# Editing a minibinder against a Paenibacillus larvae nucleoside 2-deoxyribosyltransferase

A tryptophan is the most distinctive residue of this site on the nucleoside 2-deoxyribosyltransferase from Paenibacillus larvae, lying near a helix that presents tyrosines, leucines and glycines. All structures and binding outcomes here were predicted from models of the complex, and none was measured.

Target sequence: MLPCLVVMAETGPFPQGFHGQLAMTLQECGYKASSLLIESNGSFEKINEQEPESAFIKDQMEQAELVLFDFTLPSPNSYYSAGLARGLGCKTVYSIREGELAESPSWVRRNSPMVWSSPEDFLELLQEKLHLLEEEEDAVQSV

Starting binder, 65 residues: NKEIIEDMYQLLGYLKIGAEKLKEEKKKGNKKKRRKRIKKLKKYVQEKFPDYYVIFVEYLEEKLQ

A model of the two together, with the target as the first chain:
């Protein structure tokens, strides 16, 4: 299975148990969630127990075949992490709840984000997005 | 404004990786790659954050000494 790094808020729009459902959906698409970076005023404490937070995130991105960002409840760290991914040339998928799209940065909106309305819709859109990316990669390689 | 601050955080992440690659390229003596990367970084800052361009260039030149 291909490693996938997930960057999203722990609290807010996502129900209890969503991260487990997300991990299962990724697995069905051939990805393994290698790490969940959860944003809150204390979310990085678990990640930082052994390493500086930025070094850990960079190491995870270097190993990941995909980085999934949700920008519904963003923080400075989510934007910083997107910059790291851009600098490293990571394959990325952006997502955002439709109510927050208009206020999001232009670089989020220009990156073809999954615009979701419910957690169930998120998972369906993710499956479709990953299948489209897989088809695009197969077509490029076969040429 | 809020959009500028959000863009600044993304820029900081991008520049962190750029700075690390410049350091590696200097260590390996890859002058051509290093020069291309500096030009790319300067262009990005000028396009996205023109008010910080002069400060960025001064900082970059100081670190490249």

The binder's first helix ran along target Tyr79 through Leu88 and reached Trp107, while its second helix approached target Arg86 and Arg110. Each variant was made from, and compared with, the working design, meaning the best one so far.

## Q10F and L12Q

With Q10F and L12Q, predicted binding was much stronger. Binder Gln10 had touched target Gly83 and Trp107; Phe10 kept both and added Ala82 and Arg86, suggesting that a flat ring filled this space better. Gln12 lay against target Tyr80, as Leu12 had. Binder Phe49 also gained Trp107, and a backbone hydrogen bond linked binder Lys48 to target Arg110. Neither edit was tested alone, and both entered the working design.

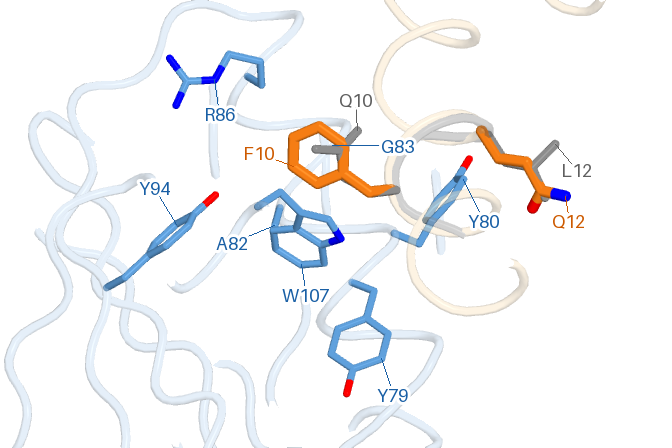
Q10F and L12Q near Tyr80, Gly83, Arg86 and Trp107, with old side chains gray, new ones orange and target residues blue. The close-ups each come from a single predicted structure, whose polar contacts are dashed; the text counts only contacts that most of the models share.

## K2E and E6Q

The predicted effect of K2E and E6Q was negative. On the first helix, Lys2 had grazed target Glu103, whereas Glu2 made no lasting contact, possibly through charge repulsion. Gln6 kept Glu6's contacts with target Tyr79 and Pro105 and added a hydrogen bond to Tyr79, but the pair was dropped.

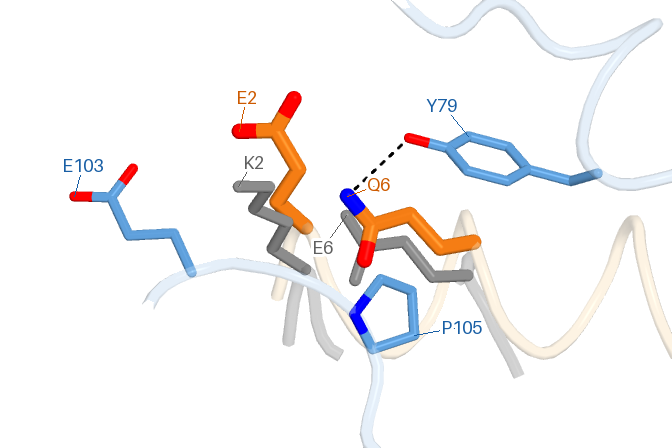
E6Q and K2E with target Tyr79, Glu103 and Pro105.

## Y9I and K16Y

The Y9I and K16Y variant was predicted to bind more tightly. Binder Tyr9 had rested on target Pro76 and Tyr79; branched Ile9 reached Ile47 and Tyr80 as well. Tyr16 extended Lys16's contact with target Leu84 to Glu51 and Ser54. The broader packing probably outweighed the lost salt bridge between binder Glu20 and target Lys58. Both edits joined the working design.

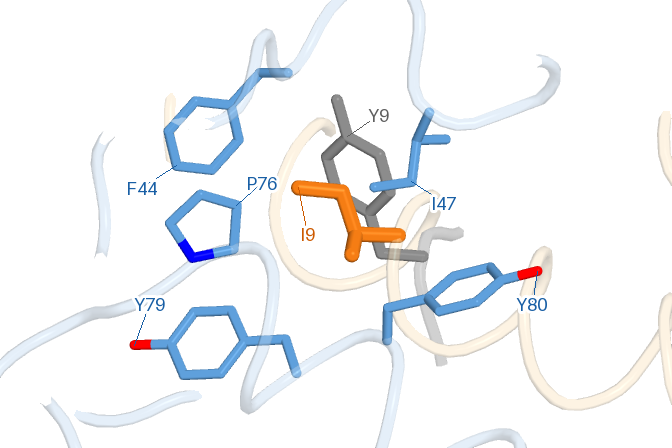
Y9I among target Ile47, Pro76, Tyr79 and Tyr80.

## Y16W and Y44Q

Y16W with Y44Q scored far below the working design. Trp16 added target Ala55 and Lys58 to Tyr16's contacts, and binder Lys63 formed a salt bridge with target Glu51. On the second helix, however, Gln44 gave up Tyr44's packing against target Arg86, and binder Lys48 and Phe49 lost their links to Arg110 and Trp107. Loosening that side may have been the larger cost.

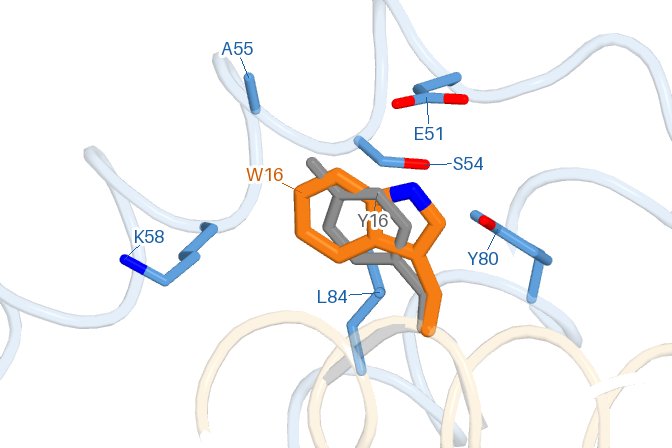
Y16W beside target Glu51, Ser54, Ala55, Lys58 and Leu84.

## Y14D and K21R

Predicted binding was much weaker with Y14D and K21R. Asp14 preserved Tyr14's backbone hydrogen bond to target Gly83 and formed a salt bridge with Arg86, but no longer covered Gly87. Arg21 bonded to the Gly87 backbone, which Lys21 had only brushed. Binder Tyr44 gained a hydrogen bond to Arg86, while Lys48 lost its bond to target Arg110. The new polar contacts apparently could not replace a ring lying over glycine.

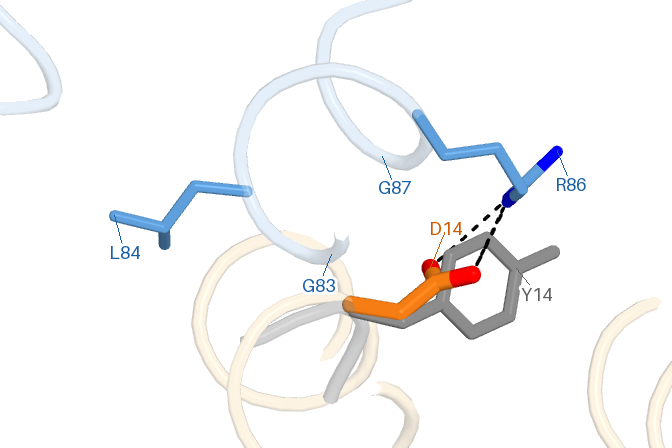
Y14D with target Gly83, Arg86 and Gly87.

## F10W and K21W

F10W and K21W had a strongly negative predicted effect. Binder Trp10 touched the same target residues as Phe10, and Trp21 found no stable partner, giving up Lys21's faint contact with Gly87 and Leu88. The bond from binder Lys48 to target Arg110 disappeared. The larger ring at position 10 may have crowded its space, though the contacts do not establish that.

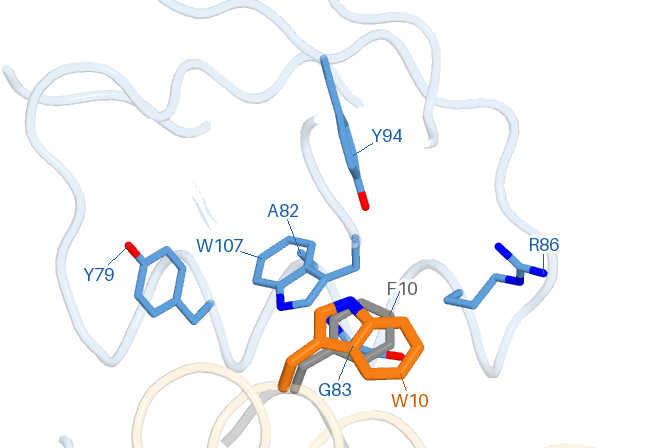
F10W among target Ala82, Gly83, Arg86 and Trp107.

## D7F and Y14Q

After D7F and Y14Q, the binder was predicted to bind far more weakly. It could not be placed reliably, so its new contacts were unknown. Phenylalanine could not supply binder Asp7's hydrogen bond to target Trp107, and glutamine lacked the ring that Tyr14 had laid over Gly83, Arg86 and Gly87. Either loss could have mattered.

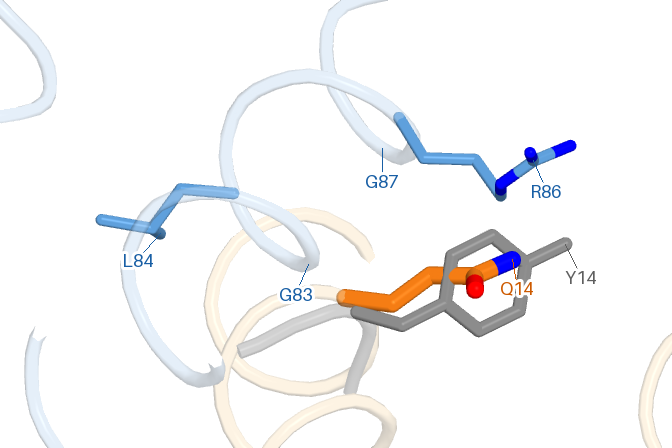
Y14Q with target Gly83, Leu84, Arg86 and Gly87.

## Q12I and F49W

The variant carrying Q12I and F49W fell far below the working design in predicted binding. Binder Ile12 still met target Tyr80, and Trp49, in a binder loop, still met Trp107. The bond between binder Lys48 and target Arg110 was lost, perhaps disturbed by the bulkier neighbor, but the contacts explain little else.

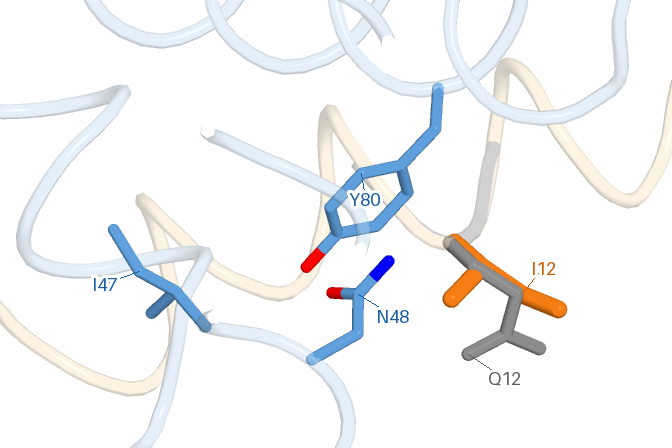
Q12I near target Ile47, Asn48 and Tyr80.

## E6L and Y16W

Combining E6L and Y16W weakened predicted binding. Leu6 matched Glu6's packing on target Tyr79 and Pro105. Trp16 traded target Glu51 for Ala55 and Lys58, and binder Glu3 gained a hydrogen bond to the target Ser106 backbone. Tryptophan at 16 had now appeared in two losing pairs, hinting that its extra reach was no advantage.

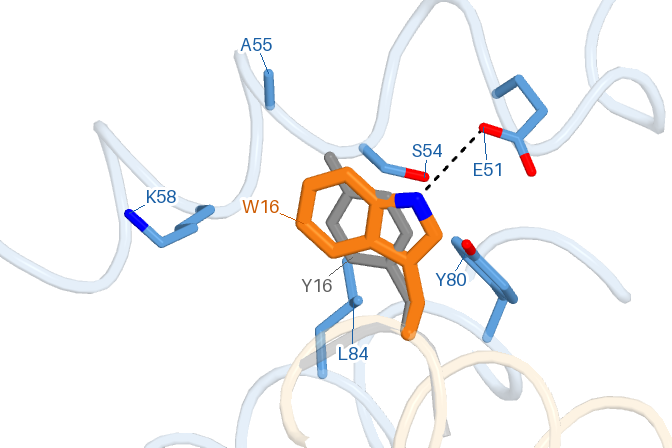
Y16W with target Glu51, Ser54, Ala55, Lys58 and Leu84.

## E6V and I17P

For E6V and I17P, the predicted effect was large and negative. Val6 retained Glu6's partners. Pro17 kept Ile17's contacts with target Leu84, Gly87 and Leu88 but lost Lys58, which binder Tyr16 picked up. Proline lacks the backbone hydrogen that a helix normally uses, so strain at this position is a plausible cause.

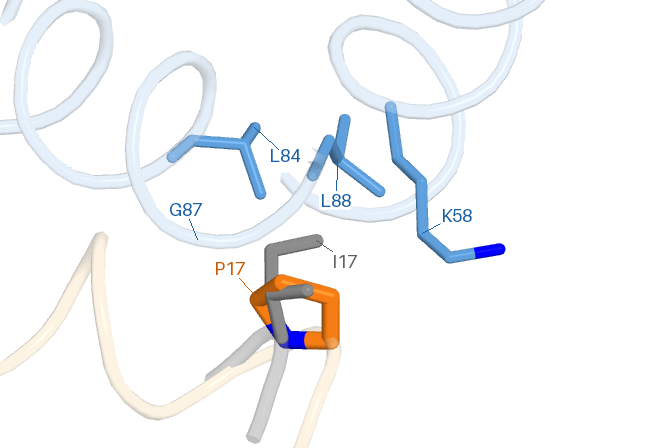
I17P beside target Lys58, Leu84, Gly87 and Leu88.

## E6R and D7Y

E6R plus D7Y was predicted to bind much more weakly. Arg6 kept Glu6's packing and added hydrogen bonds to target Tyr79 and the Glu103 backbone. Tyr7 replaced Asp7's hydrogen bond to target Trp107 with packing on Pro105 and Trp107 and bonds to Ser106. This richer interface does not explain the decline.

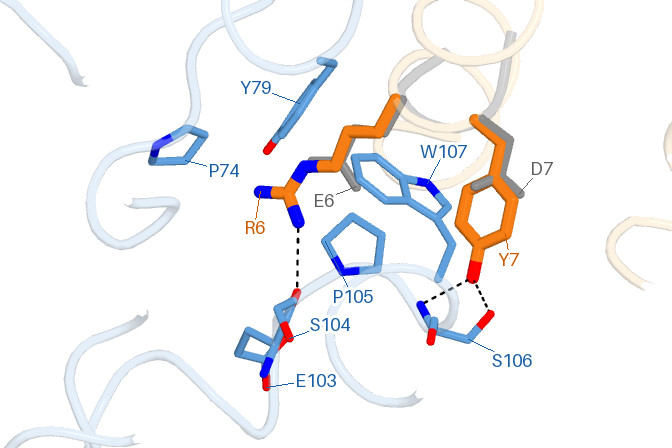
E6R and D7Y with target Tyr79, Glu103, Pro105, Ser106 and Trp107.

## E6K and I9M

E6K and I9M left predicted binding about the same. Lys6 held Glu6's contacts and bonded to the target Glu103 backbone. Met9 stayed on target Pro76, Tyr79 and Tyr80 but lost Ile47. A gain and a loss may have canceled, or neither mattered much. The working design stayed as it was.

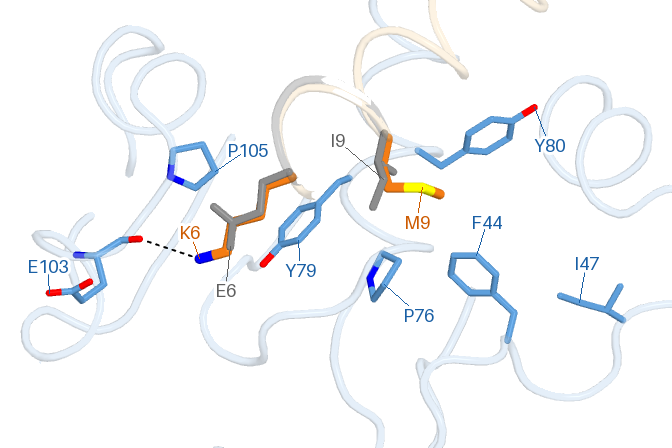
I9M and E6K with target Ile47, Pro76, Tyr79, Tyr80 and Glu103.

## F10A and E20R

Predicted binding became far weaker with F10A and E20R, and the model gave no trustworthy arrangement. Alanine removed the binder ring that had spanned target Ala82, Gly83, Arg86 and Trp107. Arg20 removed a negative charge near target Glu51, which might have seemed helpful. The missing ring is the likelier cause, though it was not isolated.

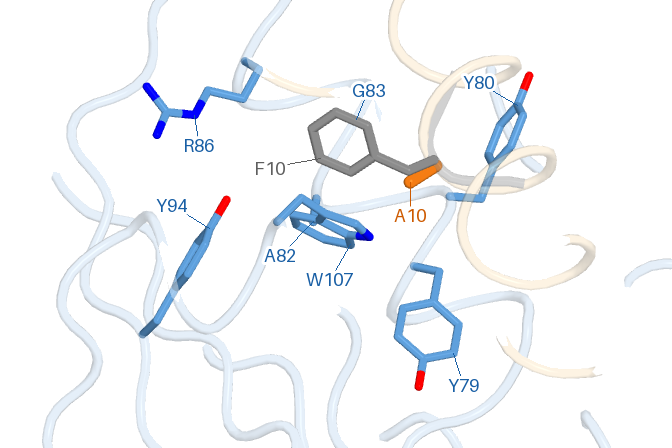
F10A with target Ala82, Gly83, Arg86 and Trp107.

## Y14S and I17F

Y14S and I17F together scored far below the working design, and the binder's placement was too uncertain to assign contacts. Serine was much too small to replace Tyr14's cover of target Gly83, Arg86 and Gly87. Phenylalanine added bulk where Ile17 had nestled among target Lys58, Leu84, Gly87 and Leu88.

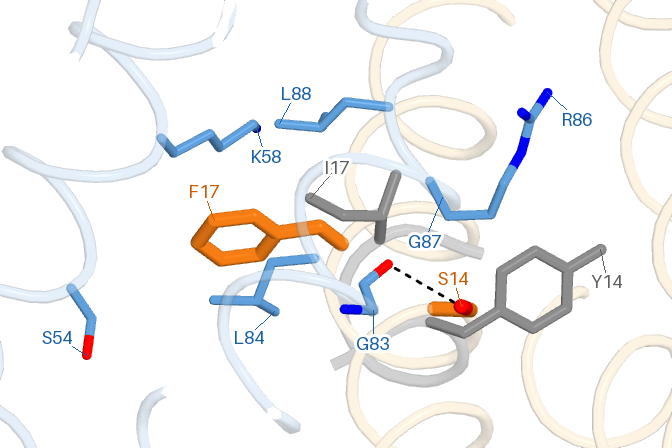
I17F and Y14S near target Lys58, Gly83, Leu84, Arg86 and Gly87.

## G13P and I17F

With G13P and I17F, predicted binding was essentially unchanged. Pro13 pressed against target Tyr80, Gly83 and Leu84, which Gly13 had only skimmed, while Phe17 lost Gly87. The binder shifted: its Glu3 engaged target Ser106 and Arg110, but Glu6 left Tyr79, Asp7 lost its bond to Trp107, and Ile9 left Pro76.

Neither edit was kept. The tolerance of Phe17 here points toward Y14S in the previous loss, and Pro13 showed that a proline in this helix need not be costly.

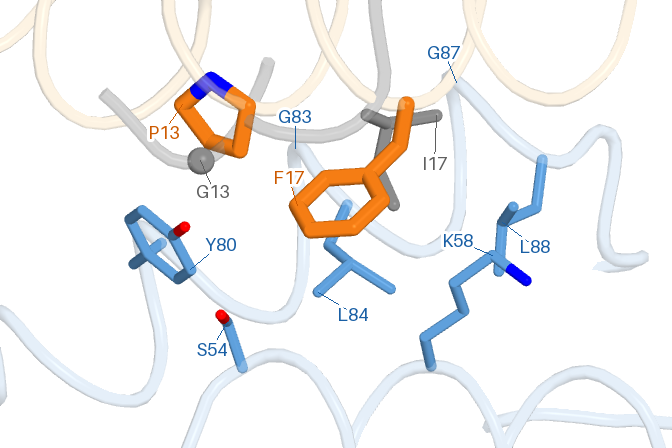
I17F and G13P with target Lys58, Tyr80, Gly83, Leu84 and Leu88.

## I5F and I17V

The predicted effect of I5F and I17V was roughly neutral. Binder Ile5 had made no consistent contact, whereas Phe5 reached target Phe44 and Pro76; the shorter Val17 lost target Lys58. Binder Lys2 bonded to the Glu103 backbone, and a backbone hydrogen bond between binder Glu6 and target Trp107 replaced Asp7's bond. These exchanges may have balanced, and neither edit was retained.

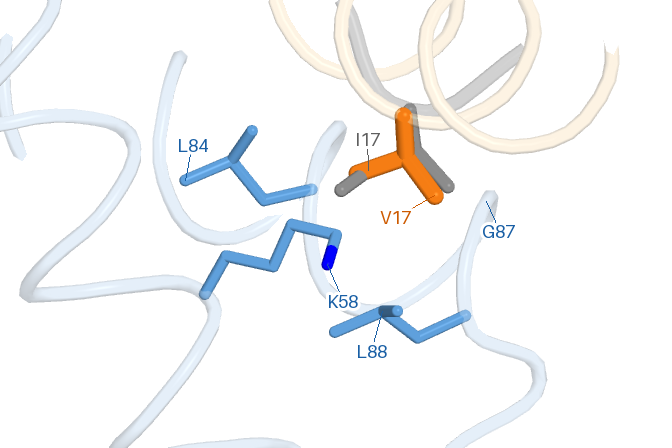
I17V with target Lys58, Leu84, Gly87 and Leu88.

## E6D and K48T

Predicted binding was weaker for E6D and K48T. Asp6 kept target Tyr79 but lost Pro105. On the second helix, Thr48 scarcely reached target Arg110, and Lys48's backbone hydrogen bond was gone. Both shorter side chains gave something up, so either could have contributed.

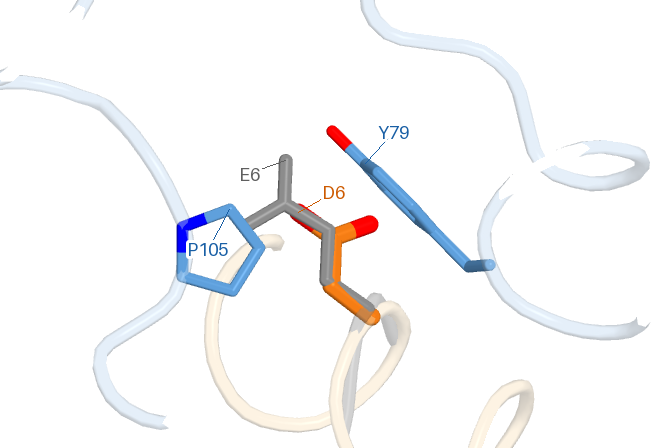
E6D beside target Tyr79 and Pro105.

## Y16F and I17T

Y16F with I17T scored about level with the working design and was not carried forward. Phe16 kept target Ser54 and Leu84 but lost Glu51, suggesting that tyrosine's hydroxyl was dispensable. Thr17 preserved Ile17's contacts and bonded to the Leu84 backbone. Binder Glu20 touched target Lys58, Lys2 bonded to the Glu103 backbone, and Glu6 again took over from Asp7 at Trp107.

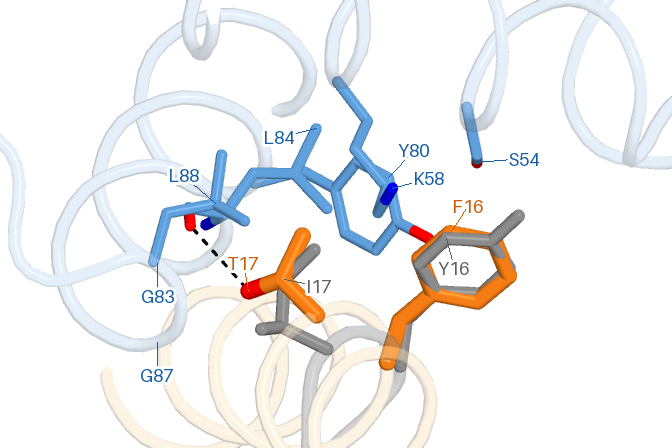
I17T and Y16F with target Ser54, Lys58, Leu84, Gly87 and Leu88.

## The final design and what the target wants

The best design carried Y9I, Q10F, L12Q and K16Y. Its modeled interface was confident, and it was predicted to bind much more tightly than the starting binder.

Final sequence: NKEIIEDMIFLQGYLYIGAEKLKEEKKKGNKKKRRKRIKKLKKYVQEKFPDYYVIFVEYLEEKLQ

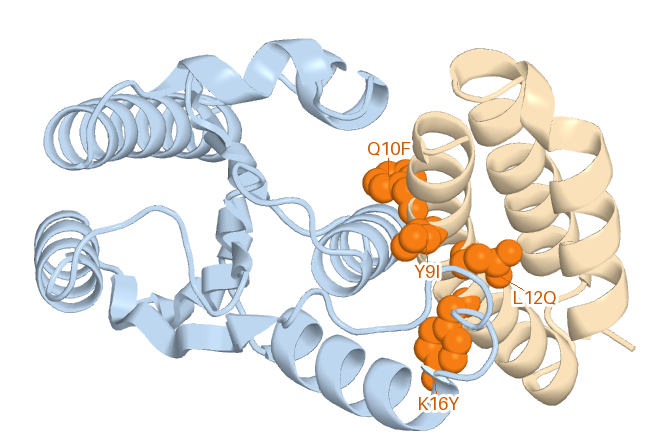
The whole final complex, with the target pale blue, the binder pale orange and side chains that differ from the start as orange spheres.

Because edits came in pairs, single-position preferences remain inferences. The predictions favor aromatic rings over the target's small helical residues: binder Phe10 across Ala82, Gly83, Arg86 and Trp107, and Tyr14 over Gly83 and Gly87. Every variant that replaced either ring suffered a large predicted loss.

Around those rings, they favor isoleucine or methionine at binder position 9 against target Pro76, Tyr79 and Tyr80, glutamine at 12, and tyrosine or phenylalanine at 16 against Leu84. Position 17 accepted isoleucine, valine, threonine or phenylalanine in the combinations tried. Binder Asp7, Tyr44, Lys48 and Phe49 look worth keeping for their contacts with target Arg86, Trp107 and Arg110.

The predictions argue against tryptophan at binder positions 10, 16, 21 or 49, aromatic residues at 7, and proline at 17. Added hydrogen bonds and salt bridges often accompanied weaker predicted binding, so close packing by side chains of the fitting size appears to be the better guide on this surface.